Nanobody variants against Streptomyces Immunity protein 8

The target was Immunity protein 8 from Streptomyces: MILPLTHERAELVEVVRIGDPAGQLGSRGLSGEVVEVWVEDEAREALGLAAELPDSAKYRCFLPGWGIRAYDIDDPGPDPLFEVAFCFQCNGARIWGRDVPEELRRQDFDAQSPAGRELLRRFRACVAS

The starting nanobody, numbered sequentially along its chain, was: QVQLVESGGGVVQAGGSLRLSCAASGSNLRIYIMAWYRQAPGNVRRLVAAIKSGSGSTNYEDSVRGRFTISRDNAENTVSLQMNSLKPEDTAIYYCNVQTYNLDAPRRENSWGQGTQVTVSS

In silico complex, binder last:
């Protein structure tokens, strides 16, 4: 998966659980509940996994359960560098952000790849007791 | 809420040393930057030193470079500022600052200590 170049500056990542997956299809941004935050090394590792996601054939659905908002830790401004919604059932992702190129906004990924399985495991760990 | 407990200020002669300490506590938060700021009479509050929680990457004001060392104890959520070769122009109120993510809000937050006076006499 190709992340925006700004991902190299991202050191704070909000982990978002998407409560209304169907509402993301026409959305102008990621919505849902923040359930955890990843900082510095943990944020870089998660973004690395996302960047390593292989391309795949997409199913026709888009019902994302998980997302991220990436921030530059040195910039206190309210806007993220970018946001991603991941549909692990549908092998599809959406990316939002002011400086995100049009060609990156809709991408496919292999959710069954090692990187896909690990990223999903990390998401699920945020809500496990 | 984040609670900050500062210590280590006081009066010292020029060329002396002081160590400032600040302990952060609170529930359901993630600390990602800890810093010291200072404010001299008639001036704005300015960054002295900052340290990132994970990498330990540091940033210093030019005037303190080589004299001051910021460090963090991750187990205690404590940031310290070792101040050596103190000069009269270092006289200021020093403020602990922490940047946190508050998961209960949820949002990024910026918290300040009450300040501790450092006075360097000639």
């Amino acid at each position: 998966m190709i992340l925006p170049l700004t991902h190299e500056r991202a050191e704070l990542v909000e982990v978002v659980r998407i409560g209304d997956p169907a509402g993301q299809l026409g959305s102008r941004g990621l919505s849902g509940e923040v359930v955890e935050v990843w900082v510095e090394d943990e944020a870089r590792e998660a973004l690395g996994l996302a960047a390593e996601l292989p391309d795949s054939a997409k199913y026709r659905c888009f019902l994302p359960g998980w997302g991220i908002r990436a921030y530059d830790i040195d910039d206190p401004g309210p806007d993220p560098l970018f946001e991603v919604a991941f549909c692990f059932q549908c092998n599809g992702a959406r990316i939002w952000g002011r400086d995100v190129p049009e060609e990156l906004r809709r991408q496919d990924f292999d959710a069954q790849s090692p990187a896909g399985r690990e990223l999903l495991r990390r998401f699920r760990a945020c809500v496990a007791s | 809420q984040v609670q900050l407990v500062e210590s280590g200020g006081g009066v010292v002669q020029a060329g002396g040393s002081l160590r400032l300490s600040c302990a952060a506590s609170g529930s359901n938060l993630r600390i990602y930057i800890m810093a010291w700021y200072r404010q001299a009479p008639g001036n704005v509050r300015r960054l002295v030193a900052a340290i990132k929680s994970g990498s330990g990457s540091t940033n210093y004001e030019d005037s303190v470079r080589g004299r001051f060392t910021i460090s963090r104890d991750n187990a205690e959520n404590t940031v310290s500022l070792q101040m050596n070769s103190l000069k009269p122009e270092d006289t200021a109120i020093y403020y602990c600052n922490v940047q946190t993510y508050n998961l209960d809000a949820p949002r990024r937050e910026n918290s300040w200590g009450q300040g501790t006076q450092v006075t360097v006499s000639s």

All structures and binding outcomes here were predicted by computer, not measured.

The first variant was Tyr32Val in the nanobody's CDR1, where the tyrosine lay against the target's Leu12, Val39 and Ile73. It gave a predicted loss, so the starting design remained the template. Valine still reached Leu12 and Ile73 but missed Val39, and was probably too small to span this hydrophobic patch.

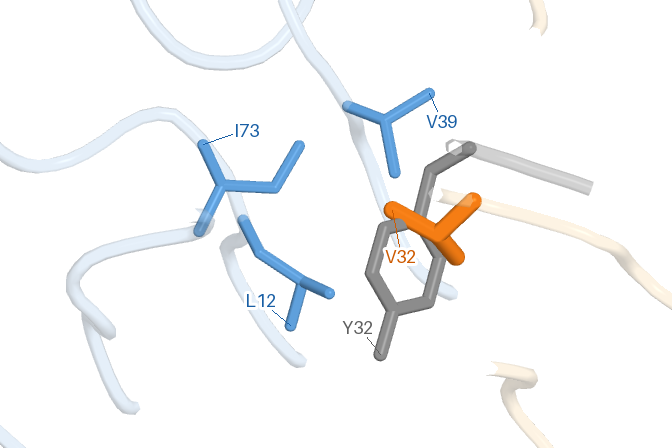
Tyr32Val, with the old side chain gray, the new one orange, and target Leu12, Val39 and Ile73 blue. Only one of the repeated predictions is pictured each time, with dashes for its possible hydrogen bonds; a bond that most other predictions lack is treated as absent in the text.

Next, Lys52Arg in CDR2 came with Thr100Ala in CDR3. The lysine formed a salt bridge with target Glu11 and leaned on Glu40, while the threonine had no lasting contact. The pair brought a predicted gain and became the template. Arg52 bridged both glutamates, as its broad guanidinium group allows. Ala100 stayed off the target, making arginine the likelier cause, though the swaps were not separated.

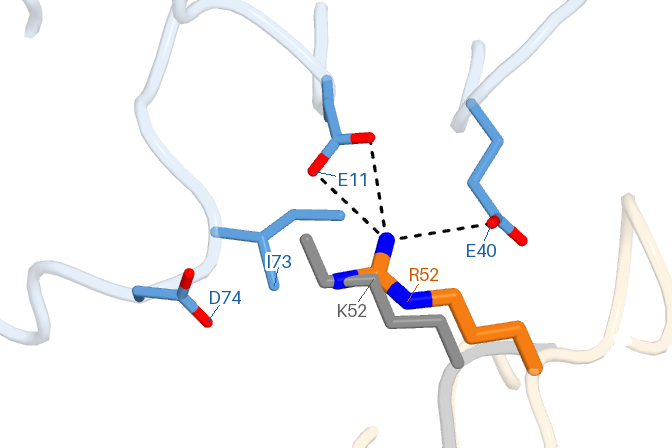
Lys52Arg beside target Glu11, Glu40, Ile73 and Asp74.

Tyr101Met replaced a CDR3 tyrosine that hydrogen-bonded to target Glu14 and packed against it, Val34 and Val37. The predicted loss was large, and the nanobody could no longer be placed reliably. Methionine has neither the flat ring nor the hydroxyl, which together seemed to suit this partly greasy, partly charged spot.

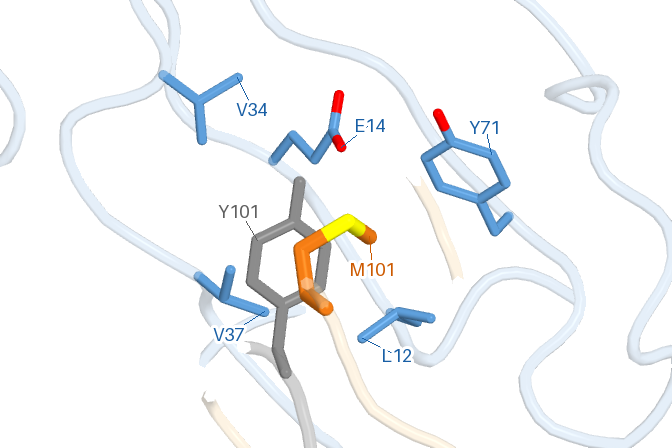
Tyr101Met among target Leu12, Glu14, Val34, Val37 and Tyr71.

Gly54Pro, Tyr101Ala and Arg108Phe altered that tyrosine and two other contact residues. Gly54 in CDR2 made a backbone hydrogen bond to target Glu40. Arg108 in CDR3 rested on target Leu12, Tyr71 and Pro76 and hydrogen-bonded to the backbone of Asp72, Asp75 and Gly77. A large predicted loss followed, with no dependable pose. Each swap removed hydrogen-bond donors, so any could have contributed.

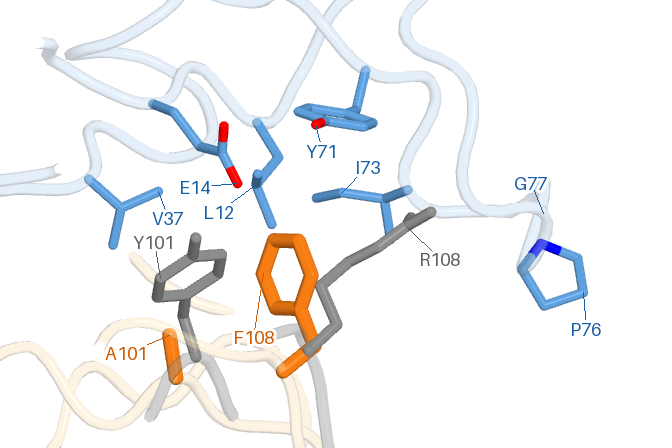
Arg108Phe and Tyr101Ala laid onto the earlier design's pose, near target Leu12, Glu14, Val37 and Tyr71.

Ser55Arg and Leu103Lys changed a CDR2 serine that held target Glu40 through backbone and side-chain hydrogen bonds, and a CDR3 leucine that touched target Glu36. The result was a large predicted loss. The binding mode became too uncertain to interpret, but adding positive charge near acidic residues was evidently not enough.

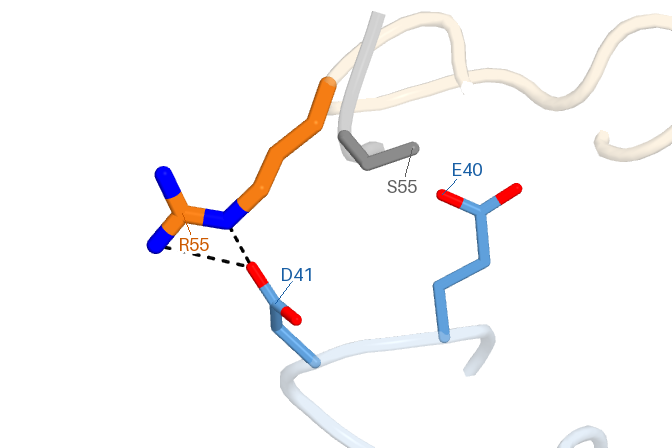
Ser55Arg beside target Glu40 and Asp41.

Arg52Ser and Pro106Val replaced the arginine bridging target Glu11 and Glu40 and a CDR3 proline lying on target Val34. This variant showed a predicted loss. Val106 kept the proline's contact, whereas Ser52 offered only a hydrogen bond to Glu40. Elsewhere, the binder's Tyr101 picked up target Leu12, and its Arg30 left target Val37. The missing salt bridges were the most plausible cause.

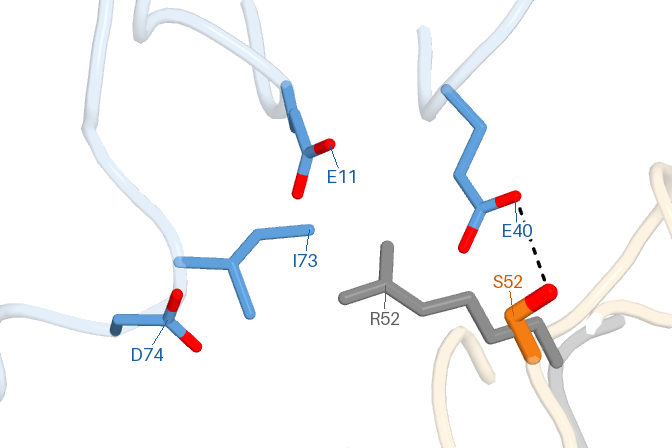
Arg52Ser with target Glu11, Glu40, Ile73 and Asp74.

Another variant combined Arg52Lys, Ser53Tyr and Arg108Glu. Arg52 paired with the target's glutamates, Ser53 only grazed Glu40, and Arg108 held the target loop from Asp72 to Gly77. There was a large predicted loss, and no trustworthy pose emerged. I suspected the charge reversal, since glutamate cannot donate hydrogen bonds to backbone carbonyls and should be repelled by that acidic loop, but the other swaps may have mattered too.

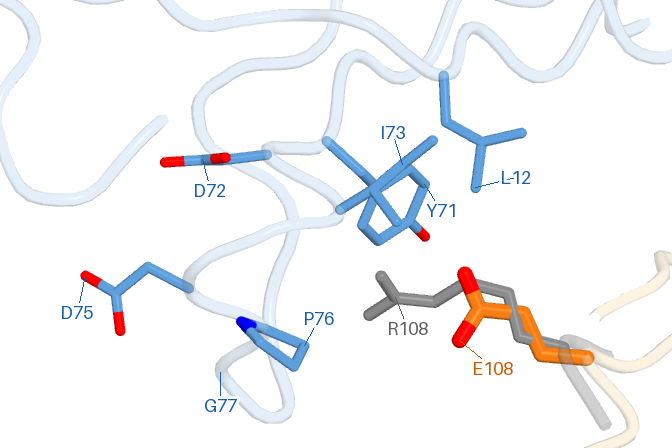
Arg108Glu near target Leu12, Tyr71, Asp72, Asp75 and Gly77.

Gln99Asn shortened a CDR3 residue that had no persistent contact with the target. The prediction was essentially unchanged, and the template stayed. Asparagine found no partner either, which probably explained the indifference.

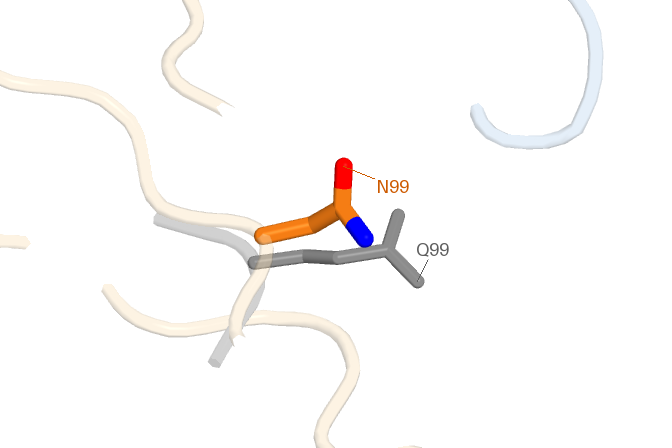
Gln99Asn, with no target residue near enough to draw.

Arg30Lys and Ile33Thr in CDR1 arrived with Leu103Phe. Arg30 formed a salt bridge with target Glu36 and lay on Val37, Ile33 brushed target Ile73, and Leu103 met only Glu36. A predicted gain made this the new template. Lys30 kept the bridge and hydrogen-bonded to the Val37 backbone, while Phe103 spread across target Val34, Glu36 and Val37. Thr33 sat clear of the target, Arg52 gave up target Glu11, and Pro106 left Val34. The wider aromatic packing, the new hydrogen bond or both may have outweighed those departures.

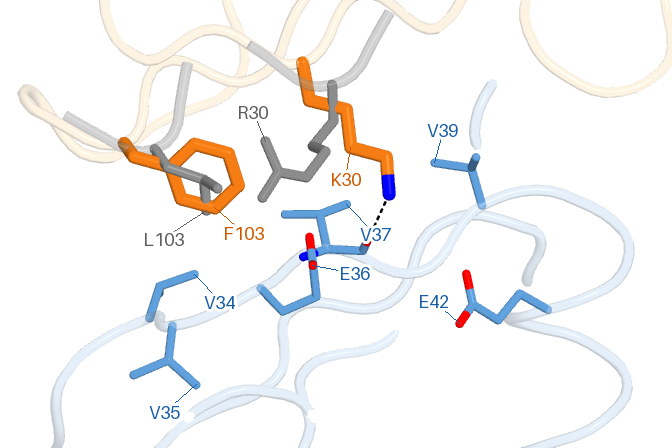
Leu103Phe and Arg30Lys along target Val34, Glu36, Val37 and Val39.

Lys30Tyr then exchanged the lysine bound to target Glu36 and the Val37 backbone for a ring. It produced a predicted loss. Tyrosine settled on target Val37 and Val39 without either polar interaction, and the binder's Gly54 lost its bond to target Glu40. Packing was apparently a poor substitute for charge pairing here.

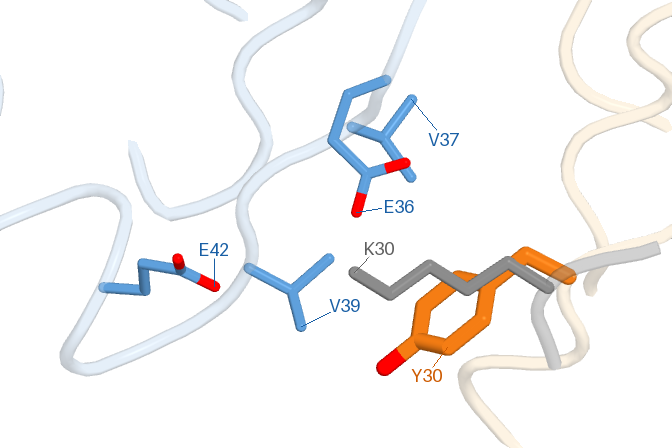
Lys30Tyr near target Glu36, Val37, Val39 and Glu42.

Gly54Arg added a side chain where there had been only a backbone hydrogen bond to target Glu40. The swap yielded a predicted gain and joined the template. Arginine preserved that bond, lay along the target from Val39 to Glu42, and formed salt bridges with the helical Asp41 and Glu42. It likely helped by reaching acidic groups that glycine had left unused.

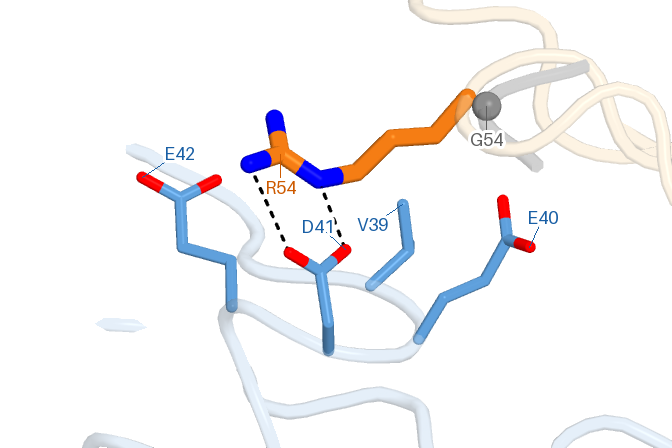
Gly54Arg beside target Val39, Glu40, Asp41 and Glu42.

Ser55Arg and Phe103Leu replaced the serine bonded to target Glu40 and the ring covering target Val34, Glu36 and Val37. Together they caused a large predicted loss. Leu103 reached only Glu36, although the binder's Lys30 and Pro106 gained packing on the valines. Arg55 kept just the backbone bond to Glu40 and bridged to target Asp41, while Arg54 lost Asp41 and Arg52 left target Ile73. The neighboring arginines may have competed for one carboxylate, compounding the removal of the ring.

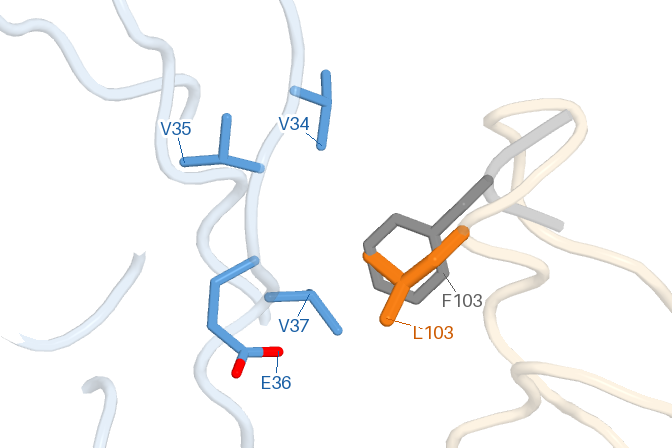
Phe103Leu over target Val34, Val35, Glu36 and Val37.

Arg52Asn changed an arginine that, in this template, rested on target Glu40 and Ile73 and paired with Asp74. That alone gave a large predicted loss. Asparagine touched and hydrogen-bonded to Glu40 only, and the binder's Arg54 lost its hold on Glu40 and its packing on target Asp41. A long cationic residue at 52 seemed both to reach acidic partners and to help seat CDR2.

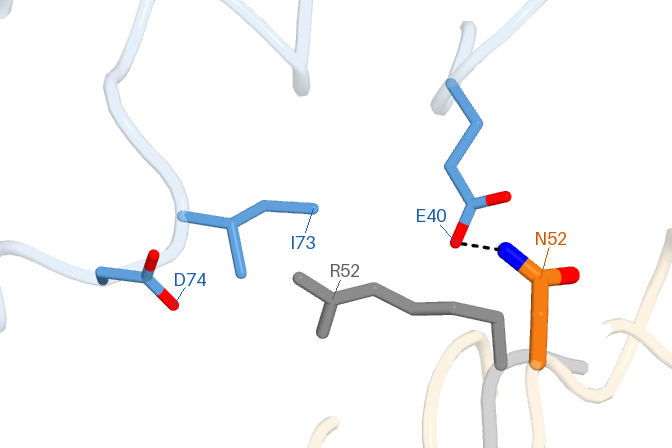
Arg52Asn with target Glu40, Ile73 and Asp74.

Lys30Ile, Arg54Gly and Phe103Leu replaced the side chains that paired with target Glu36, bridged Asp41 and Glu42, and covered Val34 and Val37, respectively. The predicted loss was large. Ile30 touched only Val37, Gly54 kept only its bond to target Glu40, and Leu103 met only Glu36. The binder's Pro106 regained Val34, but its Tyr32 slipped off target Val39. Shedding salt bridges and packing together probably accounted for the drop.

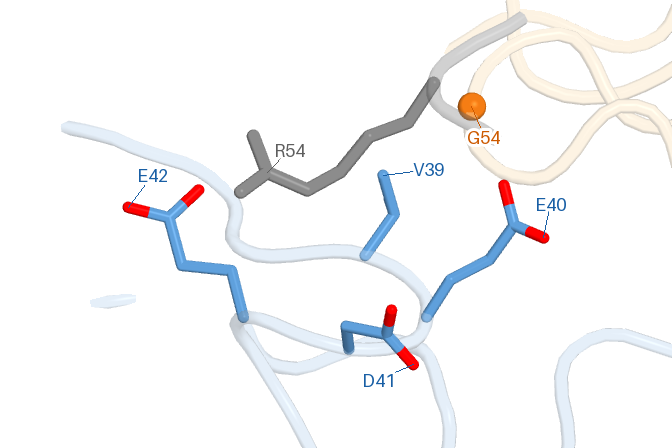
Arg54Gly beside target Val39, Glu40, Asp41 and Glu42.

Arg54Gly, Phe103Trp and Arg108Gly removed the arginines on the target's Asp41 region and Asp72 loop, and enlarged the ring over its Val34, Glu36 and Val37. This came out as a large predicted loss. Tryptophan retained the packing and added a hydrogen bond to the Val34 backbone, and the binder's Arg107 met target Tyr71. The glycines made little or no contact, so the absent arginines were likelier culprits than the bigger ring.

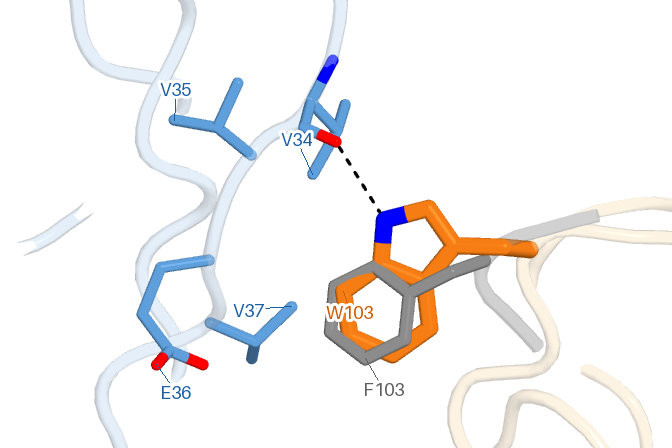
Phe103Trp over target Val34, Val35, Glu36 and Val37.

Gln99Lys and Tyr101Arg replaced a glutamine that skimmed target Ile73 and the tyrosine on target Glu14, Val34 and Val37. The variant suffered a large predicted loss and adopted a different pose. Lys99 paired with target Glu36 and touched Val39, while Arg101 paired with target Glu40. These salt bridges apparently could not replace the tyrosine's role in positioning the nanobody.

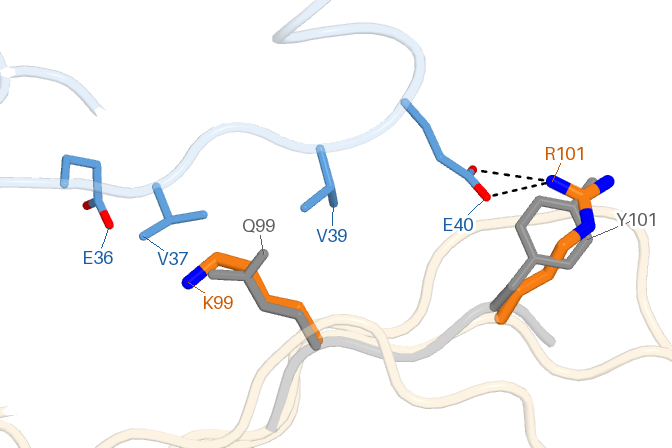
Tyr101Arg and Gln99Lys near target Glu36, Val37, Val39 and Glu40, with the old binder laid onto the new pose.

Ser55Arg, Tyr101Ile and Phe103Ala altered the serine on target Glu40 and both rings over target Val34 and Val37. A large predicted loss resulted, with a shifted pose. Ile101 reached only Val37, and Ala103 had no stable contact. Arg55 bridged target Glu11, Glu40 and Asp41, and the binder's Arg52 and Arg108 gained salt bridges, but Arg54 lost Asp41 and its backbone bond to Glu40. Extra charge pairs again seemed unable to make up for aromatic packing.

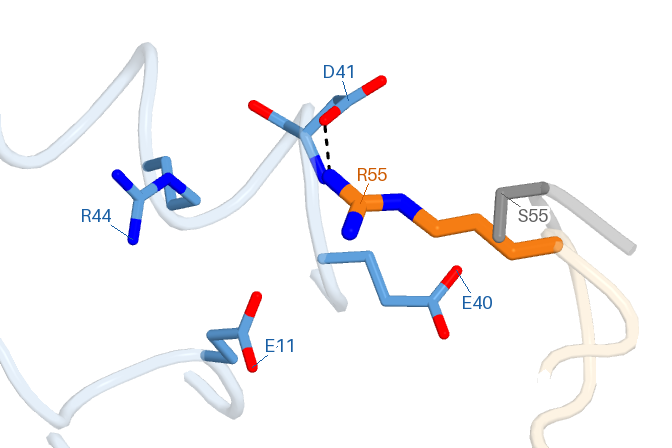
Ser55Arg among target Glu11, Glu40, Asp41 and Arg44.

The best design was the template established by Gly54Arg, which also carried Arg30Lys, Ile33Thr, Lys52Arg, Thr100Ala and Leu103Phe. It showed a large predicted gain over the start, with a confidently modelled interface.

Its sequence was: QVQLVESGGGVVQAGGSLRLSCAASGSNLKIYTMAWYRQAPGNVRRLVAAIRSRSGSTNYEDSVRGRFTISRDNAENTVSLQMNSLKPEDTAIYYCNVQAYNFDAPRRENSWGQGTQVTVSS

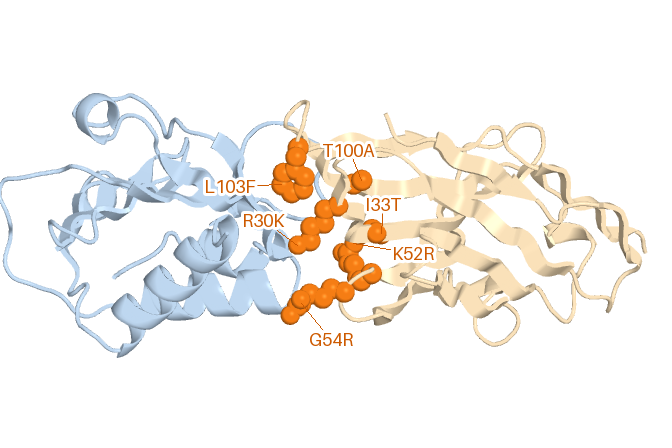
The final complex, with the target pale blue, the binder pale orange, and side chains that differ from the start as orange spheres.

Overall, the predictions favored aromatic rings on this target's exposed hydrophobic residues, with well-placed basic side chains for its acidic ones. The binder's Tyr32 covered target Leu12, Val39 and Ile73, while Tyr101 and Phe103 covered target Val34 and Val37, with Tyr101 also bonding to Glu14. Lys30 suited target Glu36, Arg52 the region of Glu40 and Asp74, and Arg54 the helical Asp41 and Glu42. Arg108 on the target's loop backbone and a small polar Ser55 on Glu40 also looked worth keeping, though neither was changed alone. The predictions disfavored shrinking the rings, trading the basic residues for neutral or acidic ones, and adding positive charge indiscriminately: every variant with a basic residue at binder position 55, 101 or 103, always alongside other swaps, gave a large predicted loss.